User: The target is an ArsR family transcriptional regulator from Actinomycetes: MDLGKVFHALADDSRRRVVAELAADPEDRERACGSFDLPVKKATRTHHFRVLREAGLIVQRDHGNGSAVSLPRQDIERRLPGLLRLLSEELKAGGAAPD
The starting nanobody, numbered sequentially, is: EVQLVESGGGVVQPGGSLRLSCAASGFTIDNYAMYWYRQAAGIERELIASINFQGKTYYVDSVKGRFTISRDNSENTMYLQMNSLRAEDTGLYYCAKNKNPFSLSLVVSPSEIDVWGQGTLVTVSS

This is the structural model for those sequences.
């Protein structure tokens, strides 16, 4: 796992929120990319998911009518123990810290 | 298994108080927006109070100032403190969970709910 890619991917508030939302689901269900309420244009949303995928923080699967993402929880917990808890606690503390 | 179990309902005189509990299992309650709905006989369920994952709350006008929603994250339980109860507060009280974690939505339609409790009956009568 490339820590540089992970740190880059998680520097963005929207990308941290995506990972935290996936981690909060106890069943690790797949979610459509459009189901995340991100305050960005569609092209920027596609870029966010590519950055997360290239960092190994999500798995993306293409459907005929769009893409969906899921959390590779076991890989993340093995390679980055404690990361998912950290992201969840940040959101509960009132949102992203100042960048 | 994700479950919500309400308790604390009962019979009370007008002006009285009750505290309802909603015990959650299978998920962490403070990751989600949570709701209290009320159903009087012959009427559709109505949203009466909510708390989002950040702790912000909403109350329908008819209960504002009399009801207080809260949660205890260490017990994974949500509460509804009901004071100054009136006859029109009689009904079946349900707790409900938003399907999406970290939703900020305080007012939602039932289509955004994925889990309902079984309900607890509150009767306000003299």
């Amino acid at each position: 796992m490339d820590l540089g890619k992970v740190f880059h991917a998680l520097a963005d508030d929207s990308r941290r929120r995506v990972v935290a939302e996936l981690a909060a689901d106890p069943e690790d269900r797949e979610r459509a990319c459009g189901s995340f309420d991100l305050p960005v244009k569609k092209a920027t949303r596609t870029h966010h998911f590519r950055v997360l995928r290239e960092a190994g923080l999500i798995v993306q699967r293409d459907h005929g009518n769009g893409s969906a993402v899921s959390l590779p929880r076991q890989d993340i917990e093995r390679r980055l123990p404690g990361l998912l808890r950290l992201l969840s606690e940040e959101l509960k503390a009132g949102g992203a810290a100042p960048d | 298994e994700v479950q919500l179990v309400e308790s604390g309902g009962g019979v009370v005189q007008p002006g009285g108080s009750l505290r309802l509990s909603c015990a959650a299992s299978g998920f962490t309650i403070d990751n989600y927006a949570m709701y209290w709905y009320r159903q009087a006989a012959g009427i559709e369920r109505e949203l009466i109070a909510s708390i989002n994952f950040q702790g912000k709350t909403y109350y329908v006008d008819s209960v504002k100032g009399r009801f207080t929603i809260s949660r205890d994250n260490s017990e994974n339980t949500m509460y509804l403190q009901m004071n100054s109860l009136r006859a029109e507060d009689t009904g079946l009280y349900y707790c409900a969970k938003n399907k999406n974690p970290f939703s900020l939505s305080l007012v939602v339609s039932p289509s955004e709910i994925d889990v309902w409790g079984q309900g607890t009956l509150v009767t306000v009568s003299s």

Advisor: Every structure and effect on binding described here is computed rather than measured.

User: The first candidate has S103->G and P110->L in the nanobody's CDR3. How does it fare?

Advisor: The starting design, our reference, has no reliable pose, so the old contacts are unknown. The candidate comes out behind in the prediction and is set aside. It cannot be placed confidently either, leaving the drop unexplained.

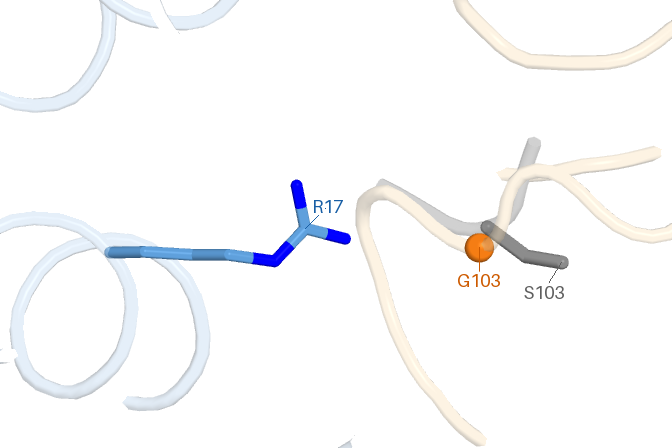
S103->G with target R17, showing the old side chain in gray, the new in orange and the target in blue. The close-ups each come from a single predicted structure, whose polar contacts are dashed; only those that persist from model to model count as bonds in the text.

User: What about P110->I and E112->K in CDR3?

Advisor: Again the old contacts are unknown. Predicted binding is essentially unchanged. Even with a charge reversed, the pose stays uncertain, and the start remains the reference.

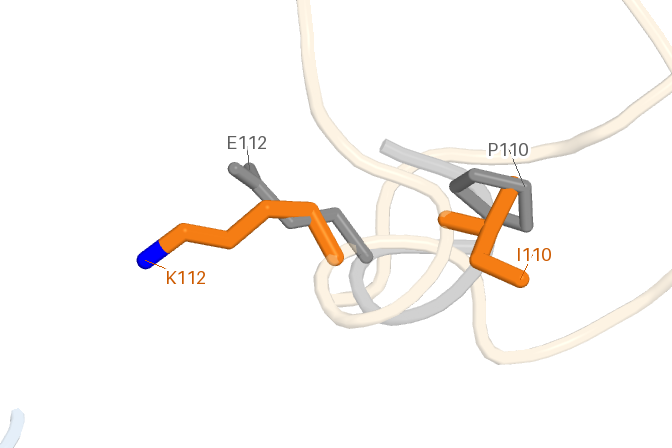
P110->I and E112->K, with no target residue near enough to draw.

User: N31->S in CDR1, with N100->D in CDR3?

Advisor: Neither asparagine has a known partner. The pair is predicted to impair binding and is dropped, with no dependable pose to show why.

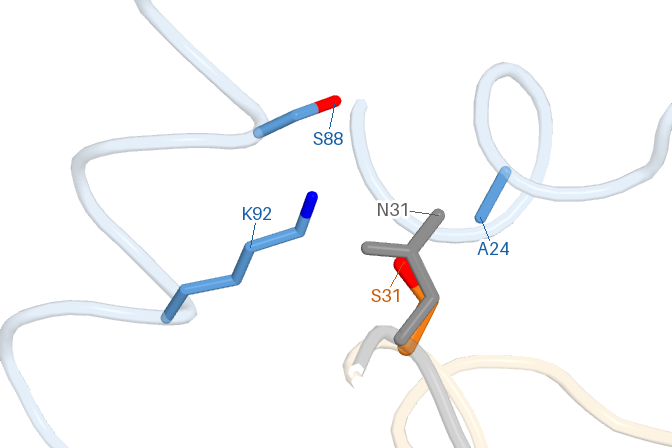
N31->S with target A24, S88 and K92.

User: And Q54->R in CDR2, with L104->R and V108->P in CDR3?

Advisor: None has known contacts beforehand. This candidate is expected to be a stronger binder and becomes the reference. A clear pose emerges: R54 hydrogen-bonds to the backbone of target L91 and G94 and rests against G94. R104 grazes the target's A97, P98 and D99, while P108 makes no lasting contact. Arginine plausibly suits the exposed carbonyls where the target's helix ends, though no mutation is tested alone.

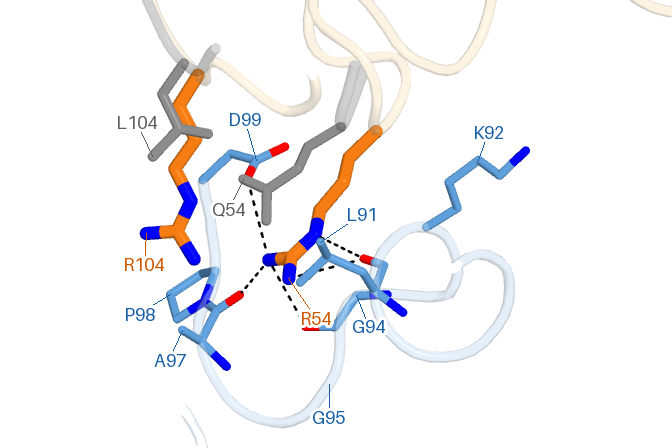
Q54->R and L104->R with target L91, G94 and A97 to D99.

User: What do D30->N, N52->D and R104->Y do?

Advisor: D30 in CDR1 forms a salt bridge with target K92, N52 in CDR2 hydrogen-bonds to target D99, and R104 brushes the target's tail. Predicted binding is sharply reduced, so the reference holds. The pose becomes uncertain, perhaps because the mutations remove a salt bridge and bring an acid near the target's acidic D99.

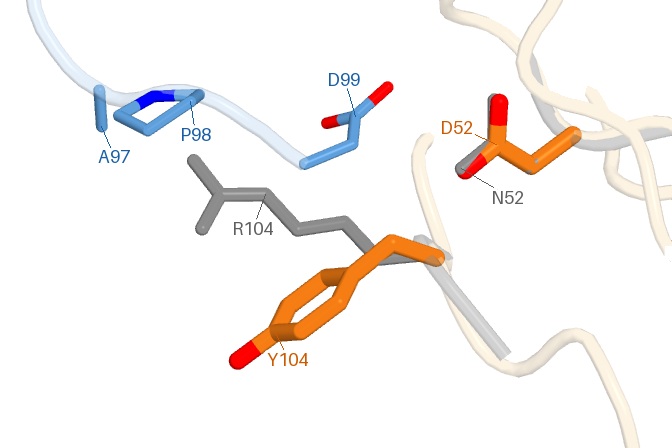
R104->Y and N52->D laid onto the reference pose, with target A97, P98 and D99.

User: How about T28->R, N100->R, S103->M and S105->R?

Advisor: Only S103 consistently reaches the target, just touching R17. The set is predicted to stabilize the complex and becomes the reference. R100 now forms salt bridges with target E21 and D37, lies against E21 and F36, and hydrogen-bonds to the F36 backbone. That probably outweighs repulsion from nearby target R17 and R31, although its effect is not isolated. M103 only skims target R17, and R28 and R105 find no stable partner.

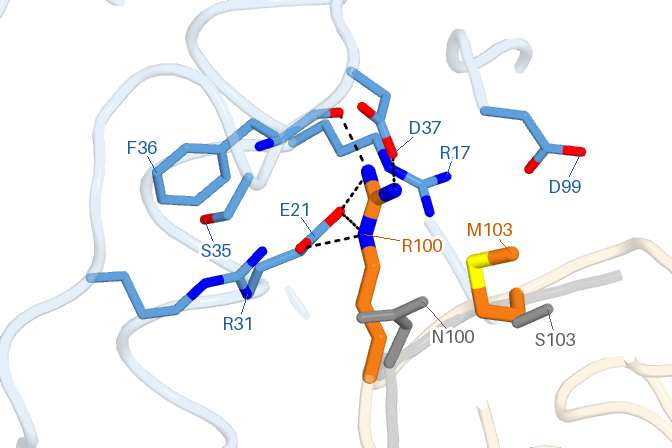
N100->R and S103->M with target R17, E21, R31, F36 and D37.

User: Next, G26->N in CDR1 and N98->L in CDR3?

Advisor: G26 lightly touches target P26, and N98 has no persistent contact. The candidate comes out ahead in the prediction and is the new reference. Neither position gains contacts, but elsewhere F53 packs against target A97, R104 makes a backbone-to-backbone hydrogen bond with target P98, and R105 bonds to the backbone of target D99. The nanobody's E1 also loses an unfavorable approach to target E27. The benefit may be indirect, through loop shape.

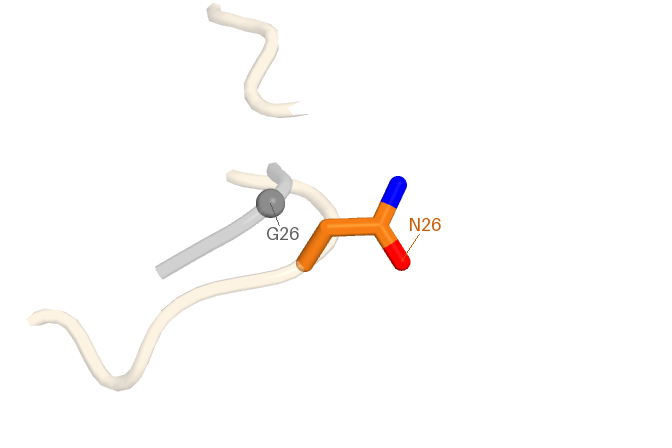
G26->N, with no target residue near enough to draw.

User: What happens with D30->G and Y32->F in CDR1?

Advisor: D30 pairs with target K92, while Y32 grazes target A24 and D25. This is expected to be a much weaker binder and is not kept. No reliable pose remains. Losing the salt bridge is a likely cause, though the missing tyrosine hydroxyl could contribute.

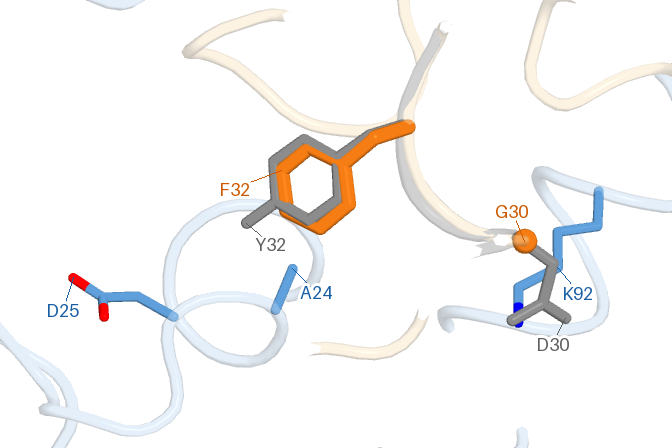
D30->G and Y32->F laid onto the reference pose, with target A24, D25 and K92.

User: And N31->D, R54->Q, M103->G and R105->S?

Advisor: N31 touches target A24 and hydrogen-bonds to K92. R54 bonds to the target backbone at L91, G94 and G95, as R105 does at D99. M103 brushes target R17, P98 and D99. The candidate falls far behind in the prediction. D31 gains a salt bridge with target K92, but Q54 merely rests on target G95, and G103 and S105 disengage. The new charge pair apparently cannot make up for the lost backbone bonds and packing.

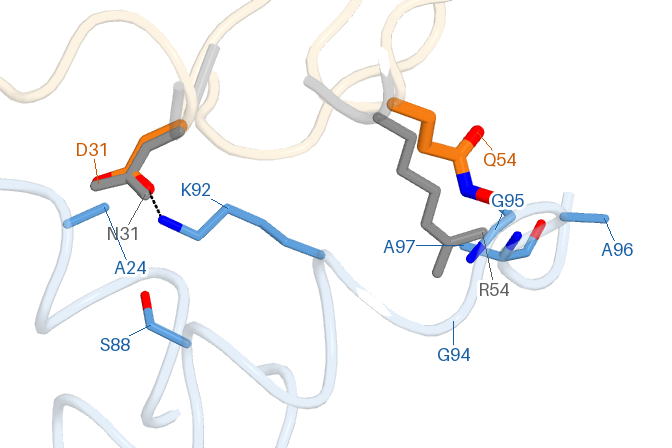
R54->Q and N31->D with target A24, K92, G94 and G95.

User: From the same reference, P101->G and R104->P?

Advisor: P101 sits against target E21 and A24, and R104 hydrogen-bonds to the backbone of target A97 and P98. These mutations are predicted to destabilize the complex greatly. The pose is unresolved. Glycine may loosen CDR3, and proline lacks the backbone NH that could pair with the target's tail.

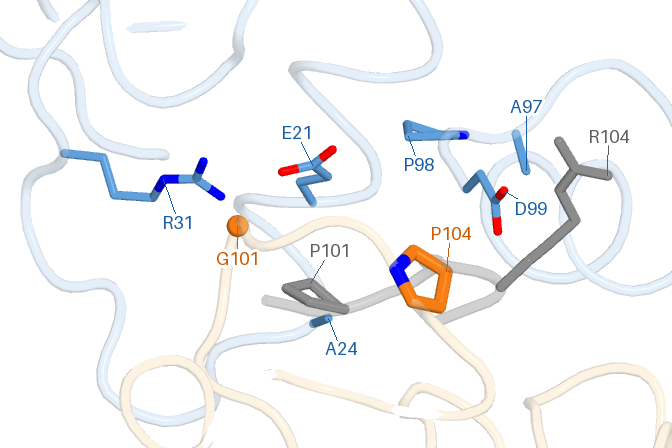
R104->P and P101->G laid onto the reference pose, with target E21, A24 and A97 to D99.

User: What of N26->G, K56->R, M103->G and R104->L?

Advisor: N26 and M103 touch the target lightly, K56 has no regular partner, and R104 holds the tail. Predicted binding is greatly reduced, with no trustworthy pose. Leucine's side chain offers the tail neither charge nor hydrogen bonds, which may be part of the reason.

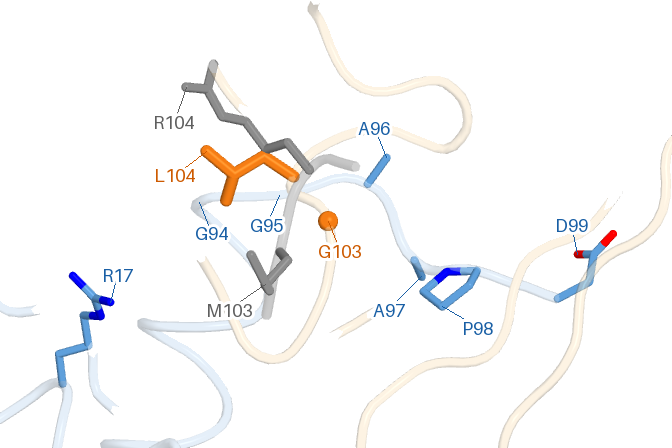
R104->L and M103->G with target R17 and G94 to D99.

User: How do D30->N, R54->F, R100->K and M103->G fare?

Advisor: D30 pairs with target K92, R54 with the helix end, and R100 with target E21 and D37, while M103 is peripheral. The set is predicted to impair binding severely. Placement becomes uncertain, plausibly because several polar anchors change together, and phenylalanine cannot replace arginine's hydrogen bonds.

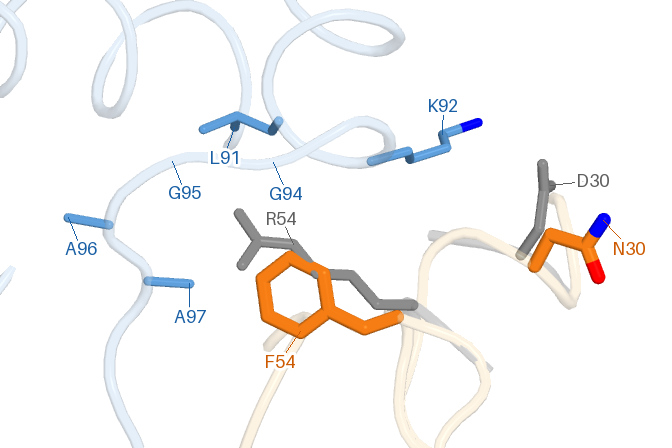
R54->F and D30->N laid onto the reference pose, with target L91, K92, G94 and G95.

User: Now Y32->H, F53->W, F102->S and R104->F?

Advisor: F102 nestles among target A20, E21, A24, S88, L91 and K92, and F53 covers target L91, K92 and A97. Y32 makes glancing contact, and R104 holds the tail. A far weaker binder is expected. There is no clear pose, but serine probably leaves the space between the target's helices unfilled, and tryptophan may crowd its site.

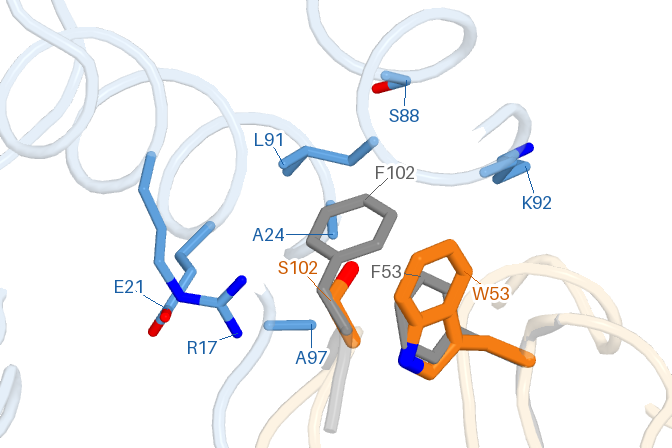
F102->S and F53->W laid onto the reference pose, with target E21, A24, L91 and K92.

User: What about F53->M with R100->H?

Advisor: F53 lies on target L91, K92 and A97, and R100 bridges target E21 and D37. This pair comes out far behind in the prediction. M53 retains only target K92, H100 contacts only target D37, with a hydrogen bond, and N31 loses its contacts. Histidine seems too short and too weakly charged to engage both acids, while methionine covers less surface.

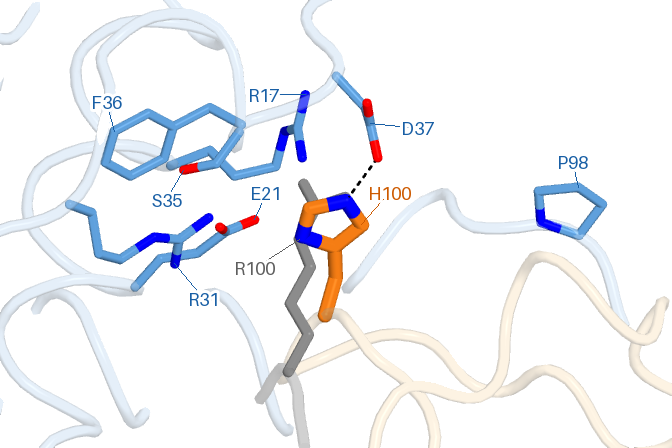
R100->H with target E21, F36 and D37.

User: And Y32->M, R100->K and F102->Y?

Advisor: Y32 skims target A24 and D25, R100 engages the two acids, and F102 sits between helices. Predicted binding is much reduced, and the pose is uncertain. Lysine keeps the charge but lacks arginine's broad hydrogen-bonding head, and tyrosine's hydroxyl may not fit. Any of the three mutations could contribute.

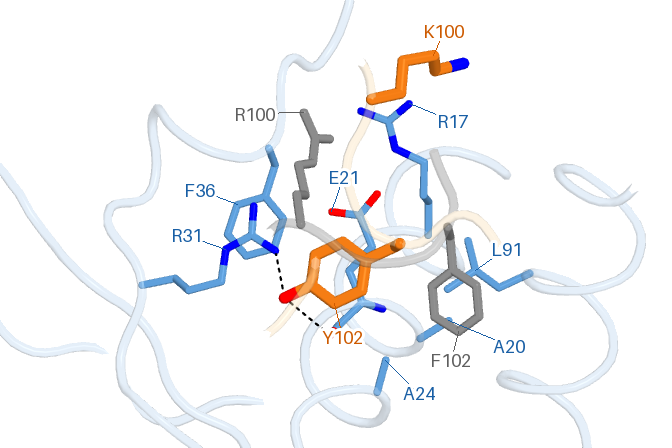
F102->Y and R100->K with target A20, E21, A24, F36 and L91.

User: What do D30->W, N31->E and M103->E give?

Advisor: D30 and N31 both engage target K92, and M103 grazes target R17 and the tail. The trio is predicted to destabilize the complex markedly, leaving no settled pose. Tryptophan cannot form the salt bridge, and E103 might repel target D99.

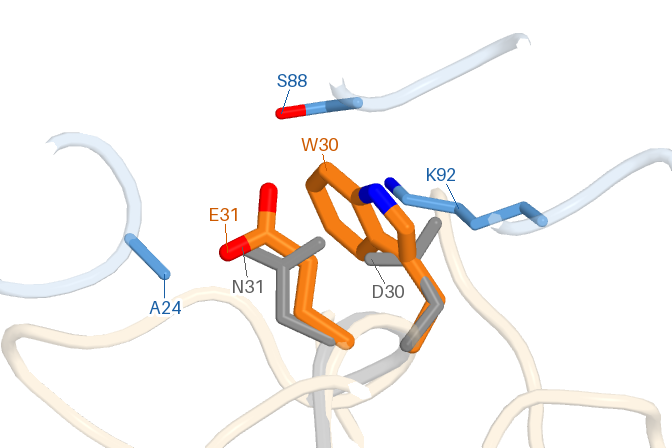
D30->W and N31->E laid onto the reference pose, with target A24, S88 and K92.

User: How about R54->Q, R100->N and M103->S?

Advisor: The arginines hold the target's helix end and acidic pair, with M103 at the margin. These reversions are predicted to impair binding heavily. Q54 only brushes the helix end, N100 skims target R31 and S35, and S103 grazes target R17. R104 also loses its bonds to the tail. Shorter, neutral side chains apparently cannot stand in for the arginines.

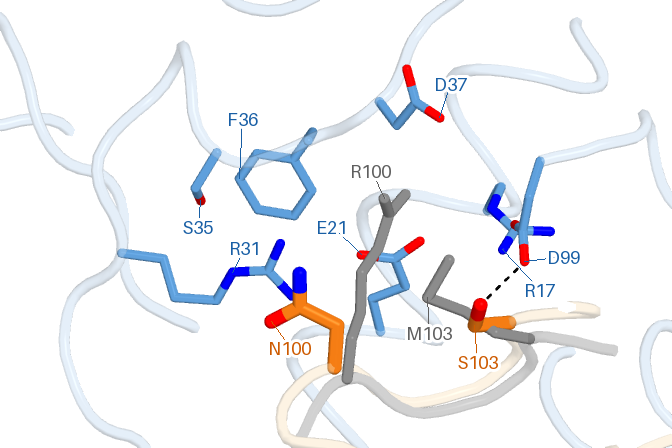
R100->N and M103->S with target R17, E21, R31, S35 and D37.

User: Next, N26->G, N31->Y, R100->P and M103->S?

Advisor: N31 bonds to target K92 and R100 to target E21 and D37, while the other two make faint contact. This is expected to be a much weaker binder, and it cannot be placed reliably. Proline removes the salt-bridging group and may distort CDR3, and tyrosine may be too bulky at 31.

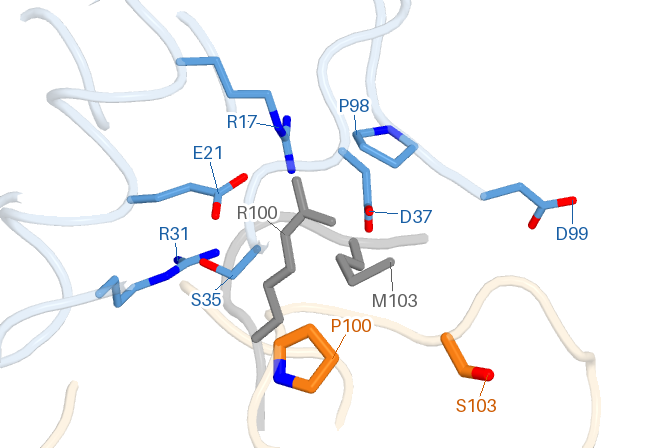
R100->P and M103->S laid onto the reference pose, with target R17, E21 and D37.

User: And L98->D with M103->G?

Advisor: L98 has no lasting target contact, and M103 just reaches target R17, P98 and D99. The candidate lands far behind in the prediction. D98 also lacks a partner and G103 grazes target R17, but F53 loses its packing with target A97, and R54 with target K92. Direct contacts explain little, so altered loop shape is a possible cause.

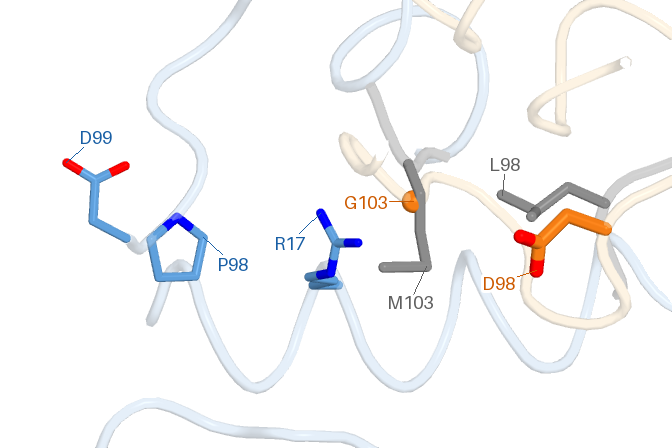
M103->G and L98->D with target R17, P98 and D99.

User: Which design is best overall, and what does this target want?

Advisor: The best carries G26->N, T28->R, Q54->R, N98->L, N100->R, S103->M, L104->R, S105->R and V108->P, and is predicted to bind far better than the start: EVQLVESGGGVVQPGGSLRLSCAASNFRIDNYAMYWYRQAAGIERELIASINFRGKTYYVDSVKGRFTISRDNSENTMYLQMNSLRAEDTGLYYCAKLKRPFMRRLVPSPSEIDVWGQGTLVTVSS

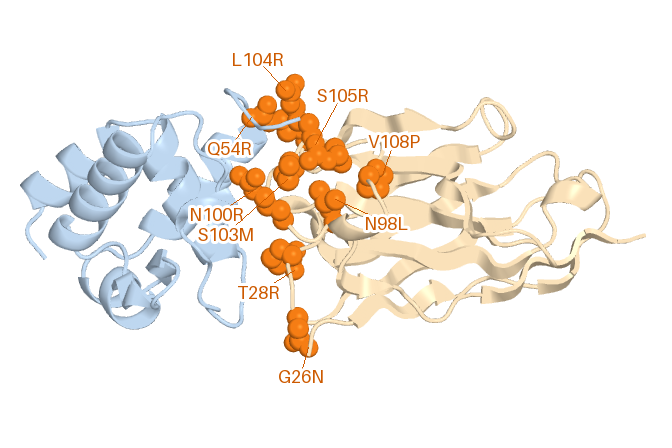
The final complex, with the target pale blue, the nanobody pale orange and side chains that differ from the start as orange spheres.

The predictions favor a hydrophobic center ringed by polar anchors. In the nanobody, F102 fits between the target's helices, supported by P101 and F53. Arginine at 100 spans target E21 and D37, and arginine at 54 bonds to the backbone around target L91 to G95. D30 and N31 engage target K92, while R104 and R105 hold the target's tail. L98 and M103 may help shape CDR3.

The predictions disfavor replacing those arginines, removing the acid at 30, changing either phenylalanine, or putting glycine at 101 or 103. Since mutations always come in groups, each preference for a single position remains an inference.